The starting design is a helical minibinder of 73 residues, set against a MazG-like family protein from Paenibacillus.

The target sequence is: MLDFLVSTEDINVDREDCCLKYKNNPAELLERGEILFLYIKNICRIGENKMIDLLQLQKRVYQNKVAKGFNVTDIFQEFCFIYGELSEACEAYLKKKDDLGEELADVALYLIGLSELLGINLEEEIIHKMEKNEKRIYENKDGVLTKVKE

The binder begins as: DSEELQERVRQAARESGNEEAQRRVDEVLEEYGDEMLESIFMALQGRLLRARQRGEDAADAVRRFLELFKMSR

Folding the sequences together gives this model.
Amino acid sequence: MLDFLVSTEDINVDREDCCLKYKNNPAELLERGEILFLYIKNICRIGENKMIDLLQLQKRVYQNKVAKGFNVTDIFQEFCFIYGELSEACEAYLKKKDDLGEELADVALYLIGLSELLGINLEEEIIHKMEKNEKRIYENKDGVLTKVKE
Amino acid sequence: DSEELQERVRQAARESGNEEAQRRVDEVLEEYGDEMLESIFMALQGRLLRARQRGEDAADAVRRFLELFKMSR
Repeated sequence: MLDFLVSTEDINVDREDCCLKYKNNPAELLERGEILFLYIKNICRIGENKMIDLLQLQKRVYQNKVAKGFNVTDIFQEFCFIYGELSEACEAYLKKKDDLGEELADVALYLIGLSELLGINLEEEIIHKMEKNEKRIYENKDGVLTKVKE
Repeated sequence: DSEELQERVRQAARESGNEEAQRRVDEVLEEYGDEMLESIFMALQGRLLRARQRGEDAADAVRRFLELFKMSR
């Protein structure tokens, strides 16, 4: 697919390959819009980076912790970080602070990082749990939903 | 087990290098430590660890935590 060709590594190689491929025909490339098309593909790759691969994010969080010398071995300490960060998010909400979204992102990143430390594929666990939740059956008794079946 | 969790919080406060944070932690634990759930100890410890990691004011973190804890009671 053309989007595959505009990855950061592919862009560097493809820019040289693009320059080599179209060096002999620069007018054709310009007239046919190939340079603009490659720039559009580069913009699409930036937009692709807005969609997060959760397993890739697990590895990125871990790599960042190692690079900065942060804890990657004490699981109890990571749970402490999660509880602490959740309390910060709660405070941000109650005080109507502008950084609630940032605090929630911190909570999520700690959970994602913890999953990596424990060897858990968090995406698979989330999908499985959502499917289970969606199959849960309730009954309506006088307008009150009561769980009948899991 | 409360005794161990309290000591973990005190140690995190000592490692912050902030004497005011240490004093505030001691006061919180003396007054409320026997009624705190495990998750509350972990949250307090987590705030102290965050403050150290990010270079934030540990004493303020403990103060804001105490305010939040009192609201939940």

The binder's third helix does most of the touching. Its Met42 sits among the target's Phe76, Phe79, Cys80 and Tyr83, while its Arg47 and Arg50 reach an acidic stretch containing the target's Glu85, Glu88 and Glu91. The fourth helix lies near the target's Ser87, Glu91 and Lys95. Every structure here, and every gain, loss or lack of effect, is a computational estimate, not a measurement. Mutations are always in the binder, and each variant is compared with the baseline, the best design up to that point.

We begin with Ala43 to Tyr, Gln45 to Leu, Arg50 to Tyr and Arg64 to Lys. Together they are predicted to weaken binding severely. The binder can no longer be placed reliably, so we have no new contacts to read. Tyrosine may crowd the space Ala43 occupies beside the target's Tyr83, and it cannot replace Arg50's salt bridges to the target's Glu85 and Glu103.

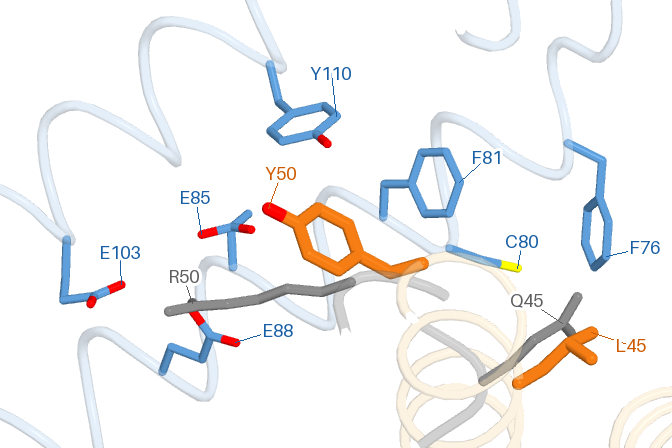
Arg50 to Tyr and Gln45 to Leu near the target's Cys80, Glu85 and Glu103, with old side chains gray, new ones orange and target residues blue. The close-ups each come from a single predicted structure, whose polar contacts are dashed; the discussion ignores those that don't recur across predictions.

With Lys70 to Arg and Ser72 to Thr, predicted affinity is essentially unchanged. Binder position 70 has no lasting contact with either side chain, and Thr72 only grazes the target's Leu94. These are conservative swaps at the margin, and we keep neither.

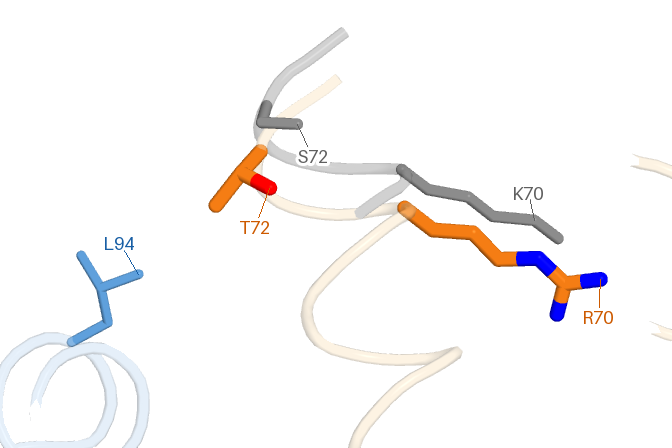
Ser72 to Thr and Lys70 to Arg, with the target's Leu94.

Next come Gly46 to Pro and Gln53 to Asp, a pair predicted to be highly damaging. The binding geometry becomes uncertain. Gly46 lies just against the target's Cys80, Phe81 and Gly84, where proline would add bulk and probably distort the binder's helix. Aspartate, short and charged, also seems a poor substitute for Gln53 against the target's Phe70 and Phe81.

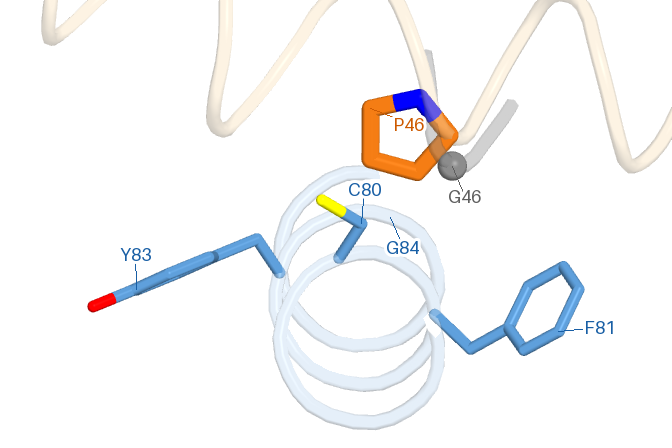
Gly46 to Pro beside the target's Cys80, Phe81, Tyr83 and Gly84.

Changing Arg24 to Leu and Leu68 to Tyr is predicted to strengthen binding. Leu68 rested on the target's Ser87 and Glu91; the larger ring extends to Cys90 and Leu94 as well, and the binder's Met71 now meets that same leucine. Position 24 stays off the interface, so wider coverage by tyrosine is the likelier explanation, though it is not tested alone. Both mutations enter the baseline.

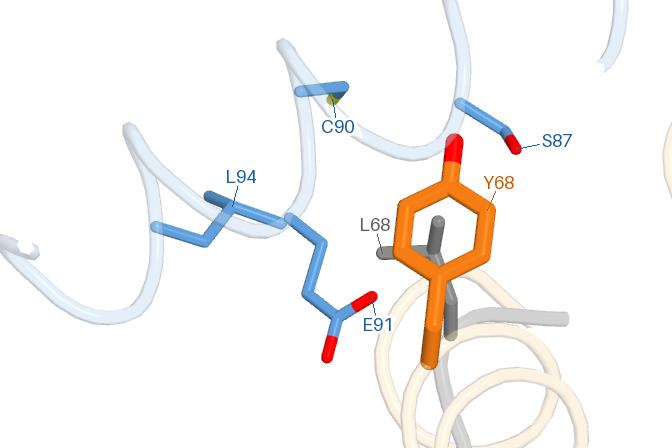
Leu68 to Tyr among the target's Ser87, Cys90, Glu91 and Leu94.

Now take Arg47 to Lys with Glu67 to Gln. Predicted affinity is much lower. Lysine keeps the salt bridges to the target's Glu88 and Glu91 and a hydrogen bond to Ser87, but loses arginine's bond to that serine's backbone and its close packing. Gln67 gives up a salt bridge to the target's Lys95, and the binder's Tyr68 slips off Ser87 and Cys90. Arginine's broad, flat tip may supply something that charge alone cannot.

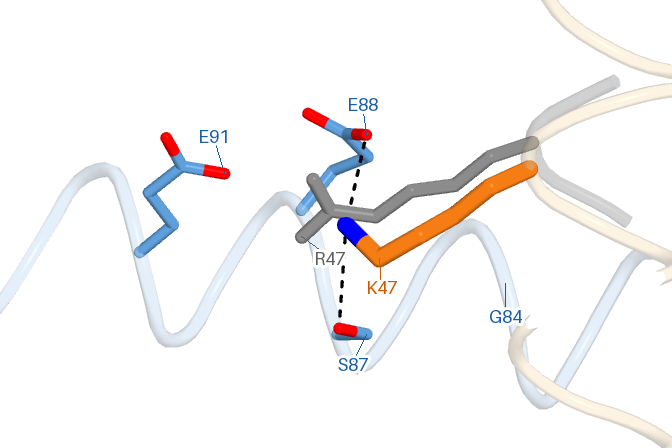
Arg47 to Lys facing the target's Ser87, Glu88 and Glu91.

Met42 to Ser, combined with Gln45 to Met, is predicted to weaken binding greatly. No dependable bound arrangement emerges. Serine is small and polar, and would probably leave unfilled the hydrophobic patch that Met42 covers around the target's Phe76, Phe79 and Tyr83. What the change at 45, beside the target's Cys80, adds to this is unknown.

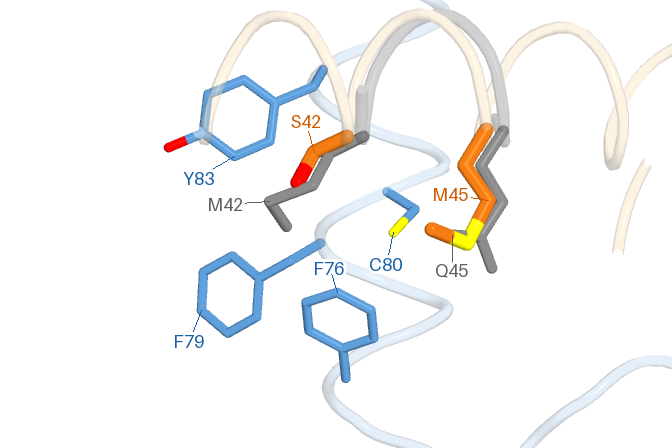
Met42 to Ser and Gln45 to Met near the target's Phe76, Phe79, Cys80 and Tyr83.

For Ser39 to Ile and Gln53 to Tyr, the prediction is a large loss of affinity. Ile39 still touches the target's Tyr83. Tyr53 stays against the target's Phe70 and Phe81, but trades the baseline's hydrogen bond to Tyr110 for one to Gln77. So modest a change in contacts does not readily explain the drop.

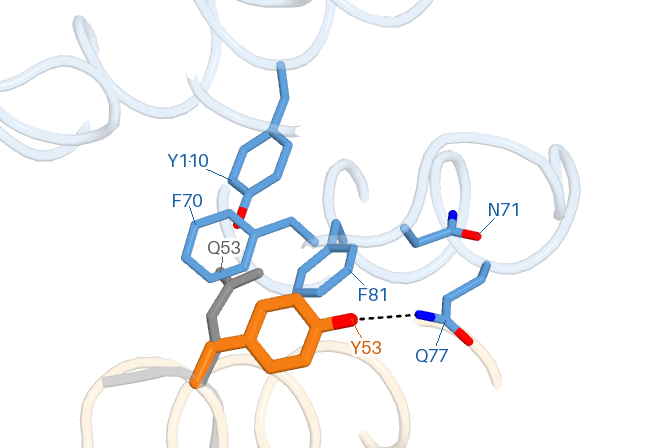
Gln53 to Tyr among the target's Phe70, Gln77, Phe81 and Tyr110.

Pairing Arg47 to Lys with Tyr68 to Leu is predicted to be very damaging. Lysine again misses the backbone of the target's Ser87, and this time the salt bridge to Glu91 too. Leu68 retains only the target's Glu91, and the binder's Met71 leaves Leu94. The grip on this end of the site appears to loosen from both binder helices.

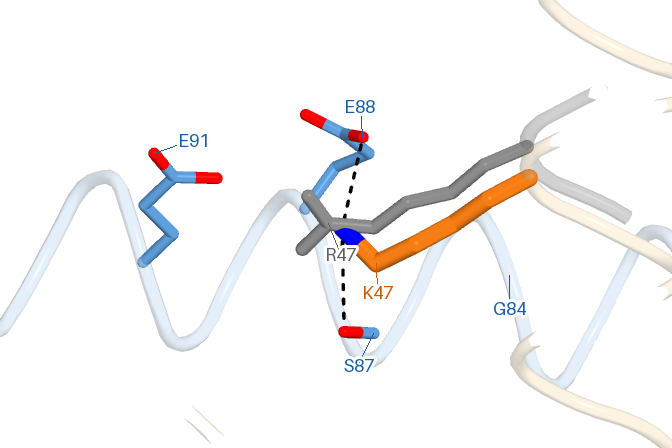
Arg47 to Lys, shown with the target's Gly84, Ser87, Glu88 and Glu91.

When we change Met42 to Ile and Arg64 to Leu, predicted affinity falls steeply. The model cannot settle on how the two proteins meet. Isoleucine is hydrophobic, but shorter than methionine and branched near the backbone, so it may fit the target's aromatic patch poorly. Leu64 also removes a charge that paired with the target's Glu88 and Glu91. Either could be responsible.

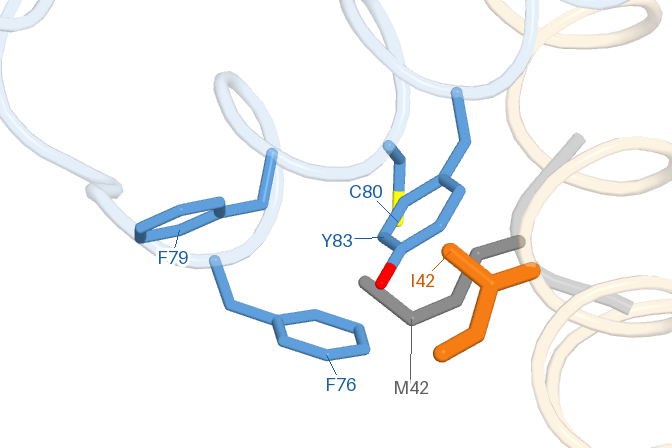
Ala43 to Val and Gln53 to Met come next; shown here is Met42 to Ile against the target's Phe76, Phe79, Cys80 and Tyr83.

The variant with Ala43 to Val and Gln53 to Met has a far lower predicted affinity. Valine stays on the target's Tyr83, and methionine stays on Phe70 and Phe81 without hydrogen bonding to Tyr110. Farther away, the binder's Glu67, Tyr68 and Met71 all lose contacts. Perhaps the extra bulk at 43 shifts how the binder sits.

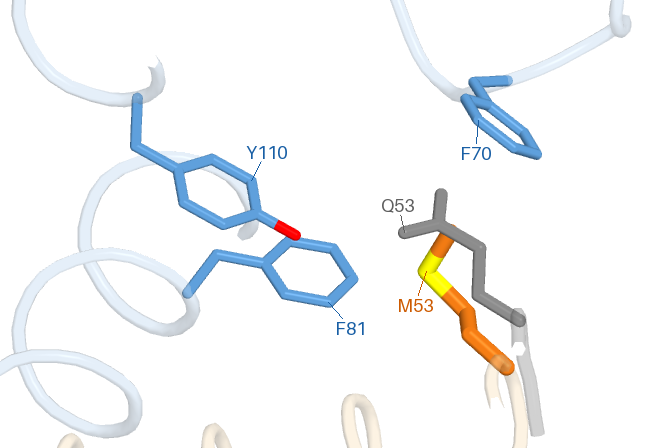
Gln53 to Met beside the target's Phe70, Phe81 and Tyr110.

Glu38 to Ala with Tyr68 to Leu is predicted to weaken binding. Position 38 has no persistent contact before or after, while Leu68 gives up the target's Cys90, Glu91 and Leu94, holding only Ser87. This supports a role for the tyrosine ring. The loss is milder than when the same reversion accompanied Lys47, which suggests that Arg47 matters in its own right.

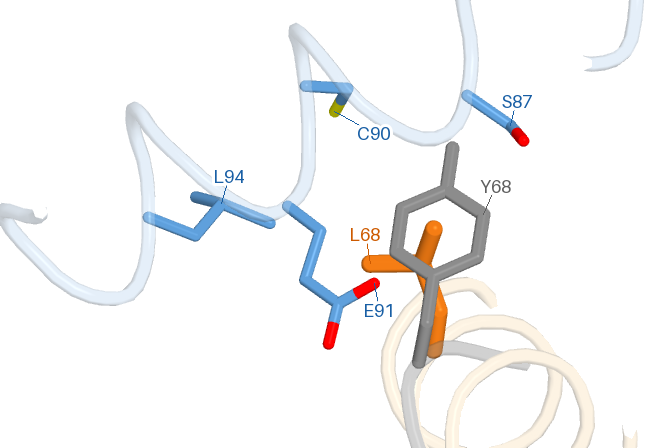
Tyr68 to Leu with the target's Ser87, Cys90, Glu91 and Leu94.

Consider Gln45 to Glu and Arg50 to Lys. Predicted affinity is higher, and both join the baseline. Glu45 keeps the contact with the target's Cys80. Lys50 still pairs with the target's Glu85, but takes Glu88 as a partner in place of Glu103. The binder's Met71 gains the target's Lys95, while its Arg47 and Arg54 each lose a salt bridge and Gln53 loses its bond to Tyr110. Lysine may suit the nearer glutamates, though the benefit could come from either mutation.

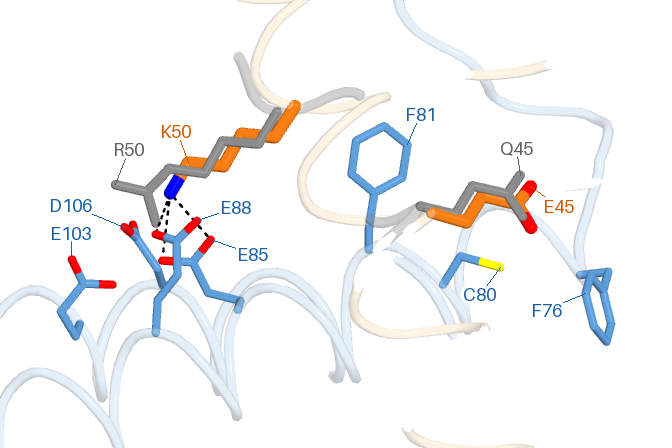
Arg50 to Lys and Gln45 to Glu near the target's Cys80, Glu85, Glu88 and Glu103.

Phe41 to Leu together with Arg52 to Lys is predicted to be damaging. Neither position holds on to the target before or after, so the contacts offer no explanation. An effect on the binder's own fold is one possibility.

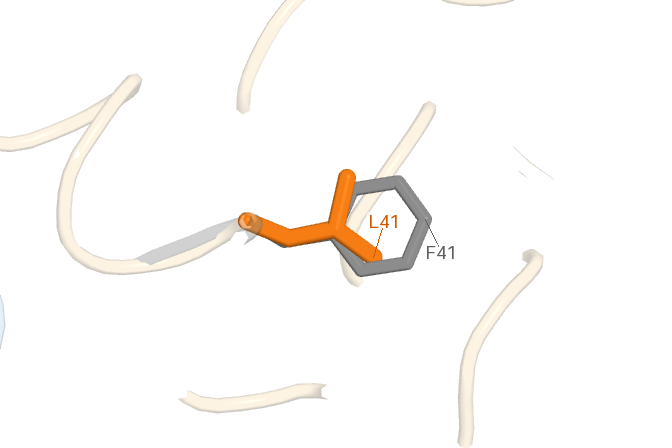
Phe41 to Leu, with no target residue close enough to be drawn.

Ser72 to Thr, now with Arg73 to Gln, is predicted to be advantageous, and we carry both forward. Thr72 just brushes the target's Leu94, and the terminal residue stays out of contact. The threonine made no apparent difference with an earlier partner and baseline, so removing the terminal arginine may matter, but the interface shows no clear cause.

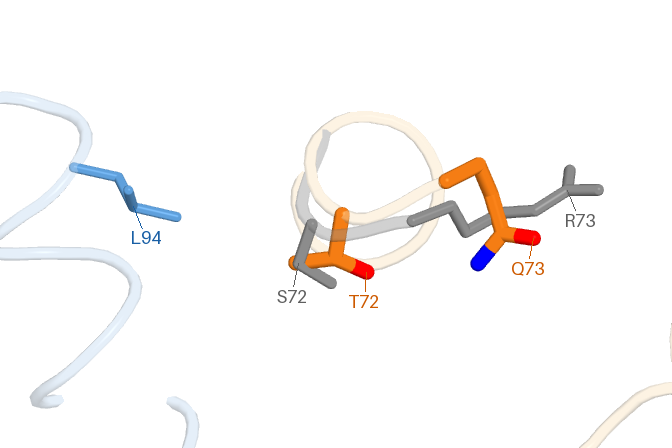
Ser72 to Thr and Arg73 to Gln, with the target's Leu94.

With Met42 to Phe and Tyr68 to Gln, binding is predicted to be much weaker. Phe42 reaches the target's Phe76 and Tyr83 but loses Phe79 and Cys80, as though a rigid ring cannot follow the surface the way methionine does. Gln68 gains a hydrogen bond to the backbone of the target's Ser87, yet abandons Cys90 and Leu94. The new bond does not appear to make up for the lost packing.

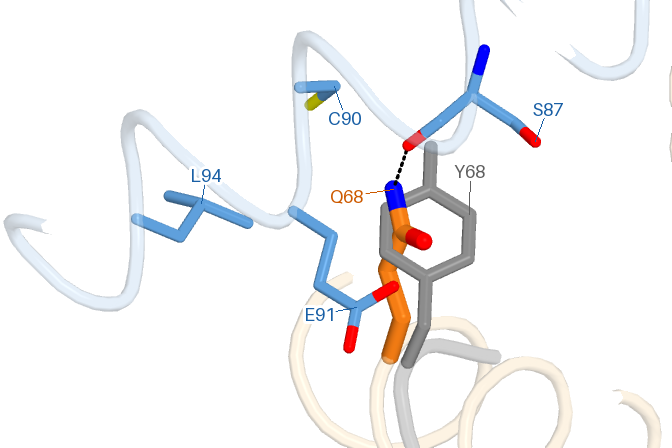
Tyr68 to Gln beside the target's Ser87, Cys90, Glu91 and Leu94.

Here we combine Ile40 to Asp, Arg52 to Lys, Arg54 to Phe and Glu67 to Asp. The set is predicted to strengthen binding and becomes the baseline. Phe54 exchanges a salt bridge to the target's Asp106 for contact with Phe70, in a target loop. Asp67 lets go of the target's Lys95, and positions 40 and 52 remain off the interface. The new aromatic contact is a plausible source of the gain, though it is not isolated, and both lost salt bridges seem dispensable here.

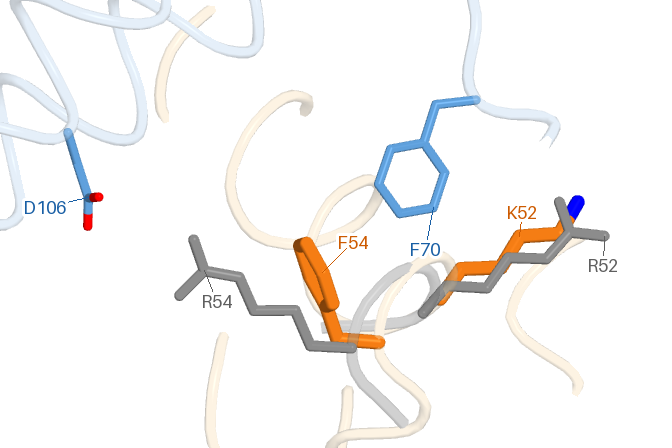
Arg54 to Phe and Arg52 to Lys, with the target's Phe70 and Asp106.

Ser39 to Phe and Leu49 to Tyr lower the predicted affinity. Phe39 meets the target's Tyr83 as serine did, and Tyr49 meets Gln77 and Phe81 as leucine did. The rings find no new partners, and the binder's Gln53 loses the target's Phe81, possibly through crowding.

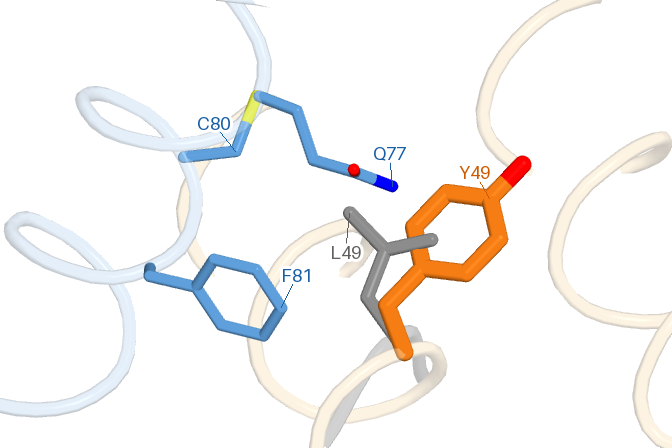
Leu49 to Tyr near the target's Gln77, Cys80 and Phe81.

Gln11 to Glu with Lys70 to Arg is predicted to be tolerated, with no real change in binding. Neither binder position engages the target consistently in either form, which fits a neutral result. The baseline stays as it is.

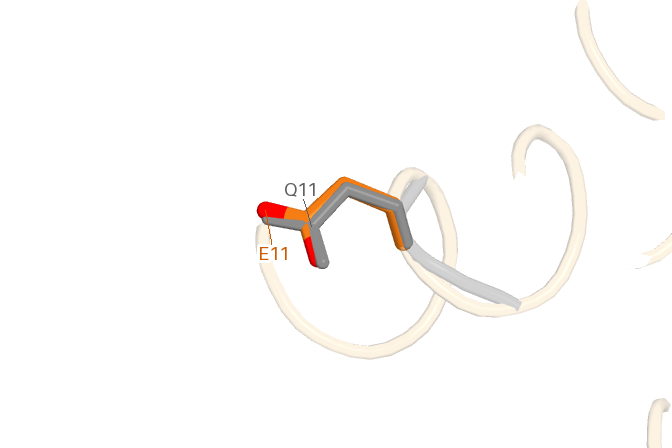
Gln11 to Glu, which has no target residue near enough to show.

Then we have Ala43 to Gly and Glu45 to Ala, which are predicted to weaken binding. Both shorten a side chain, leaving only faint contact where Ala43 pressed on the target's Tyr83 and Glu45 on Cys80. The binder's Lys50 picks up the target's Phe81 as Gln53 loses it. Glycine may also make the helix less stable.

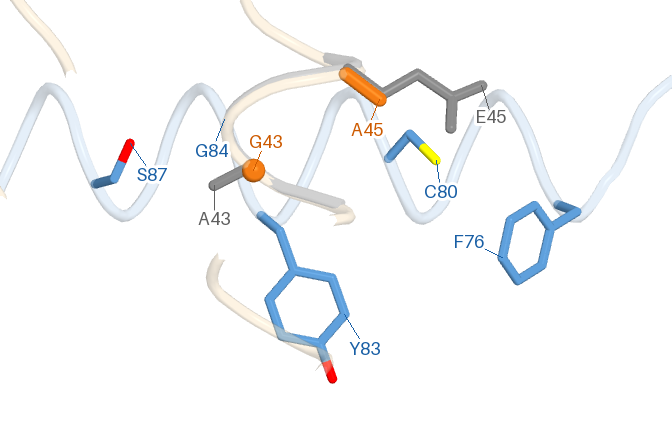
Ala43 to Gly and Glu45 to Ala near the target's Cys80, Tyr83 and Gly84.

The best design overall is therefore the baseline reached when Phe54 came in. It carries Leu24, Asp40, Glu45, Lys50, Lys52, Phe54, Asp67, Tyr68, Thr72 and Gln73. Its predicted affinity is far higher than that of the starting design, and its interface is modelled with confidence.

Its sequence is: DSEELQERVRQAARESGNEEAQRLVDEVLEEYGDEMLESDFMALEGRLLKAKQFGEDAADAVRRFLDYFKMTQ

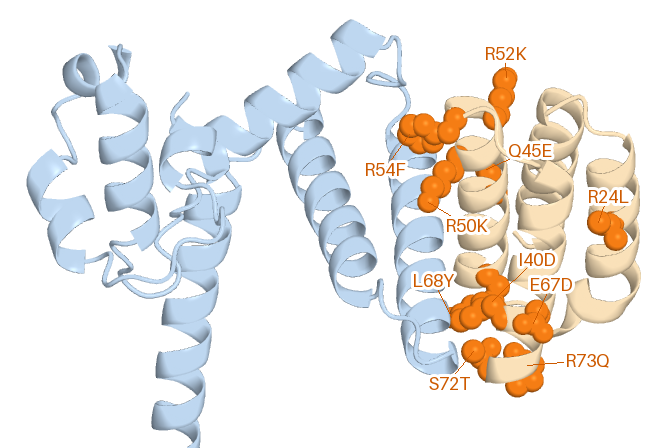
The whole final complex, with the target pale blue, the binder pale orange and side chains that differ from the start as orange spheres.

So what does this target want? Since the mutations came in groups, each preference is an inference. The predictions favor a flexible, hydrophobic methionine at binder position 42, spanning the target's Phe76, Phe79, Cys80 and Tyr83. Around it they favor small residues, Ser39, Ala43 and Gly46, with a longer side chain such as Glu45 reaching the target's Cys80. Along the target's acidic stretch they favor positive charge of a particular shape: Arg47 for the target's Ser87 and Glu91, Lys50 for Glu85 and Glu88, and Arg64 also facing Glu91.

Toward the ends of the site, the predictions favor aromatic rings, with the binder's Phe54 on the target's Phe70 and its Tyr68 across Ser87, Cys90 and Glu91. The binder's Leu49 and Gln53 cover the target's Phe81, and its Met71 covers Leu94 and Lys95. They argue against replacing Met42 or Gln53, swapping Arg47 for lysine, shrinking Tyr68, putting proline in the main binding helix, or adding bulk at positions 39, 43 and 49.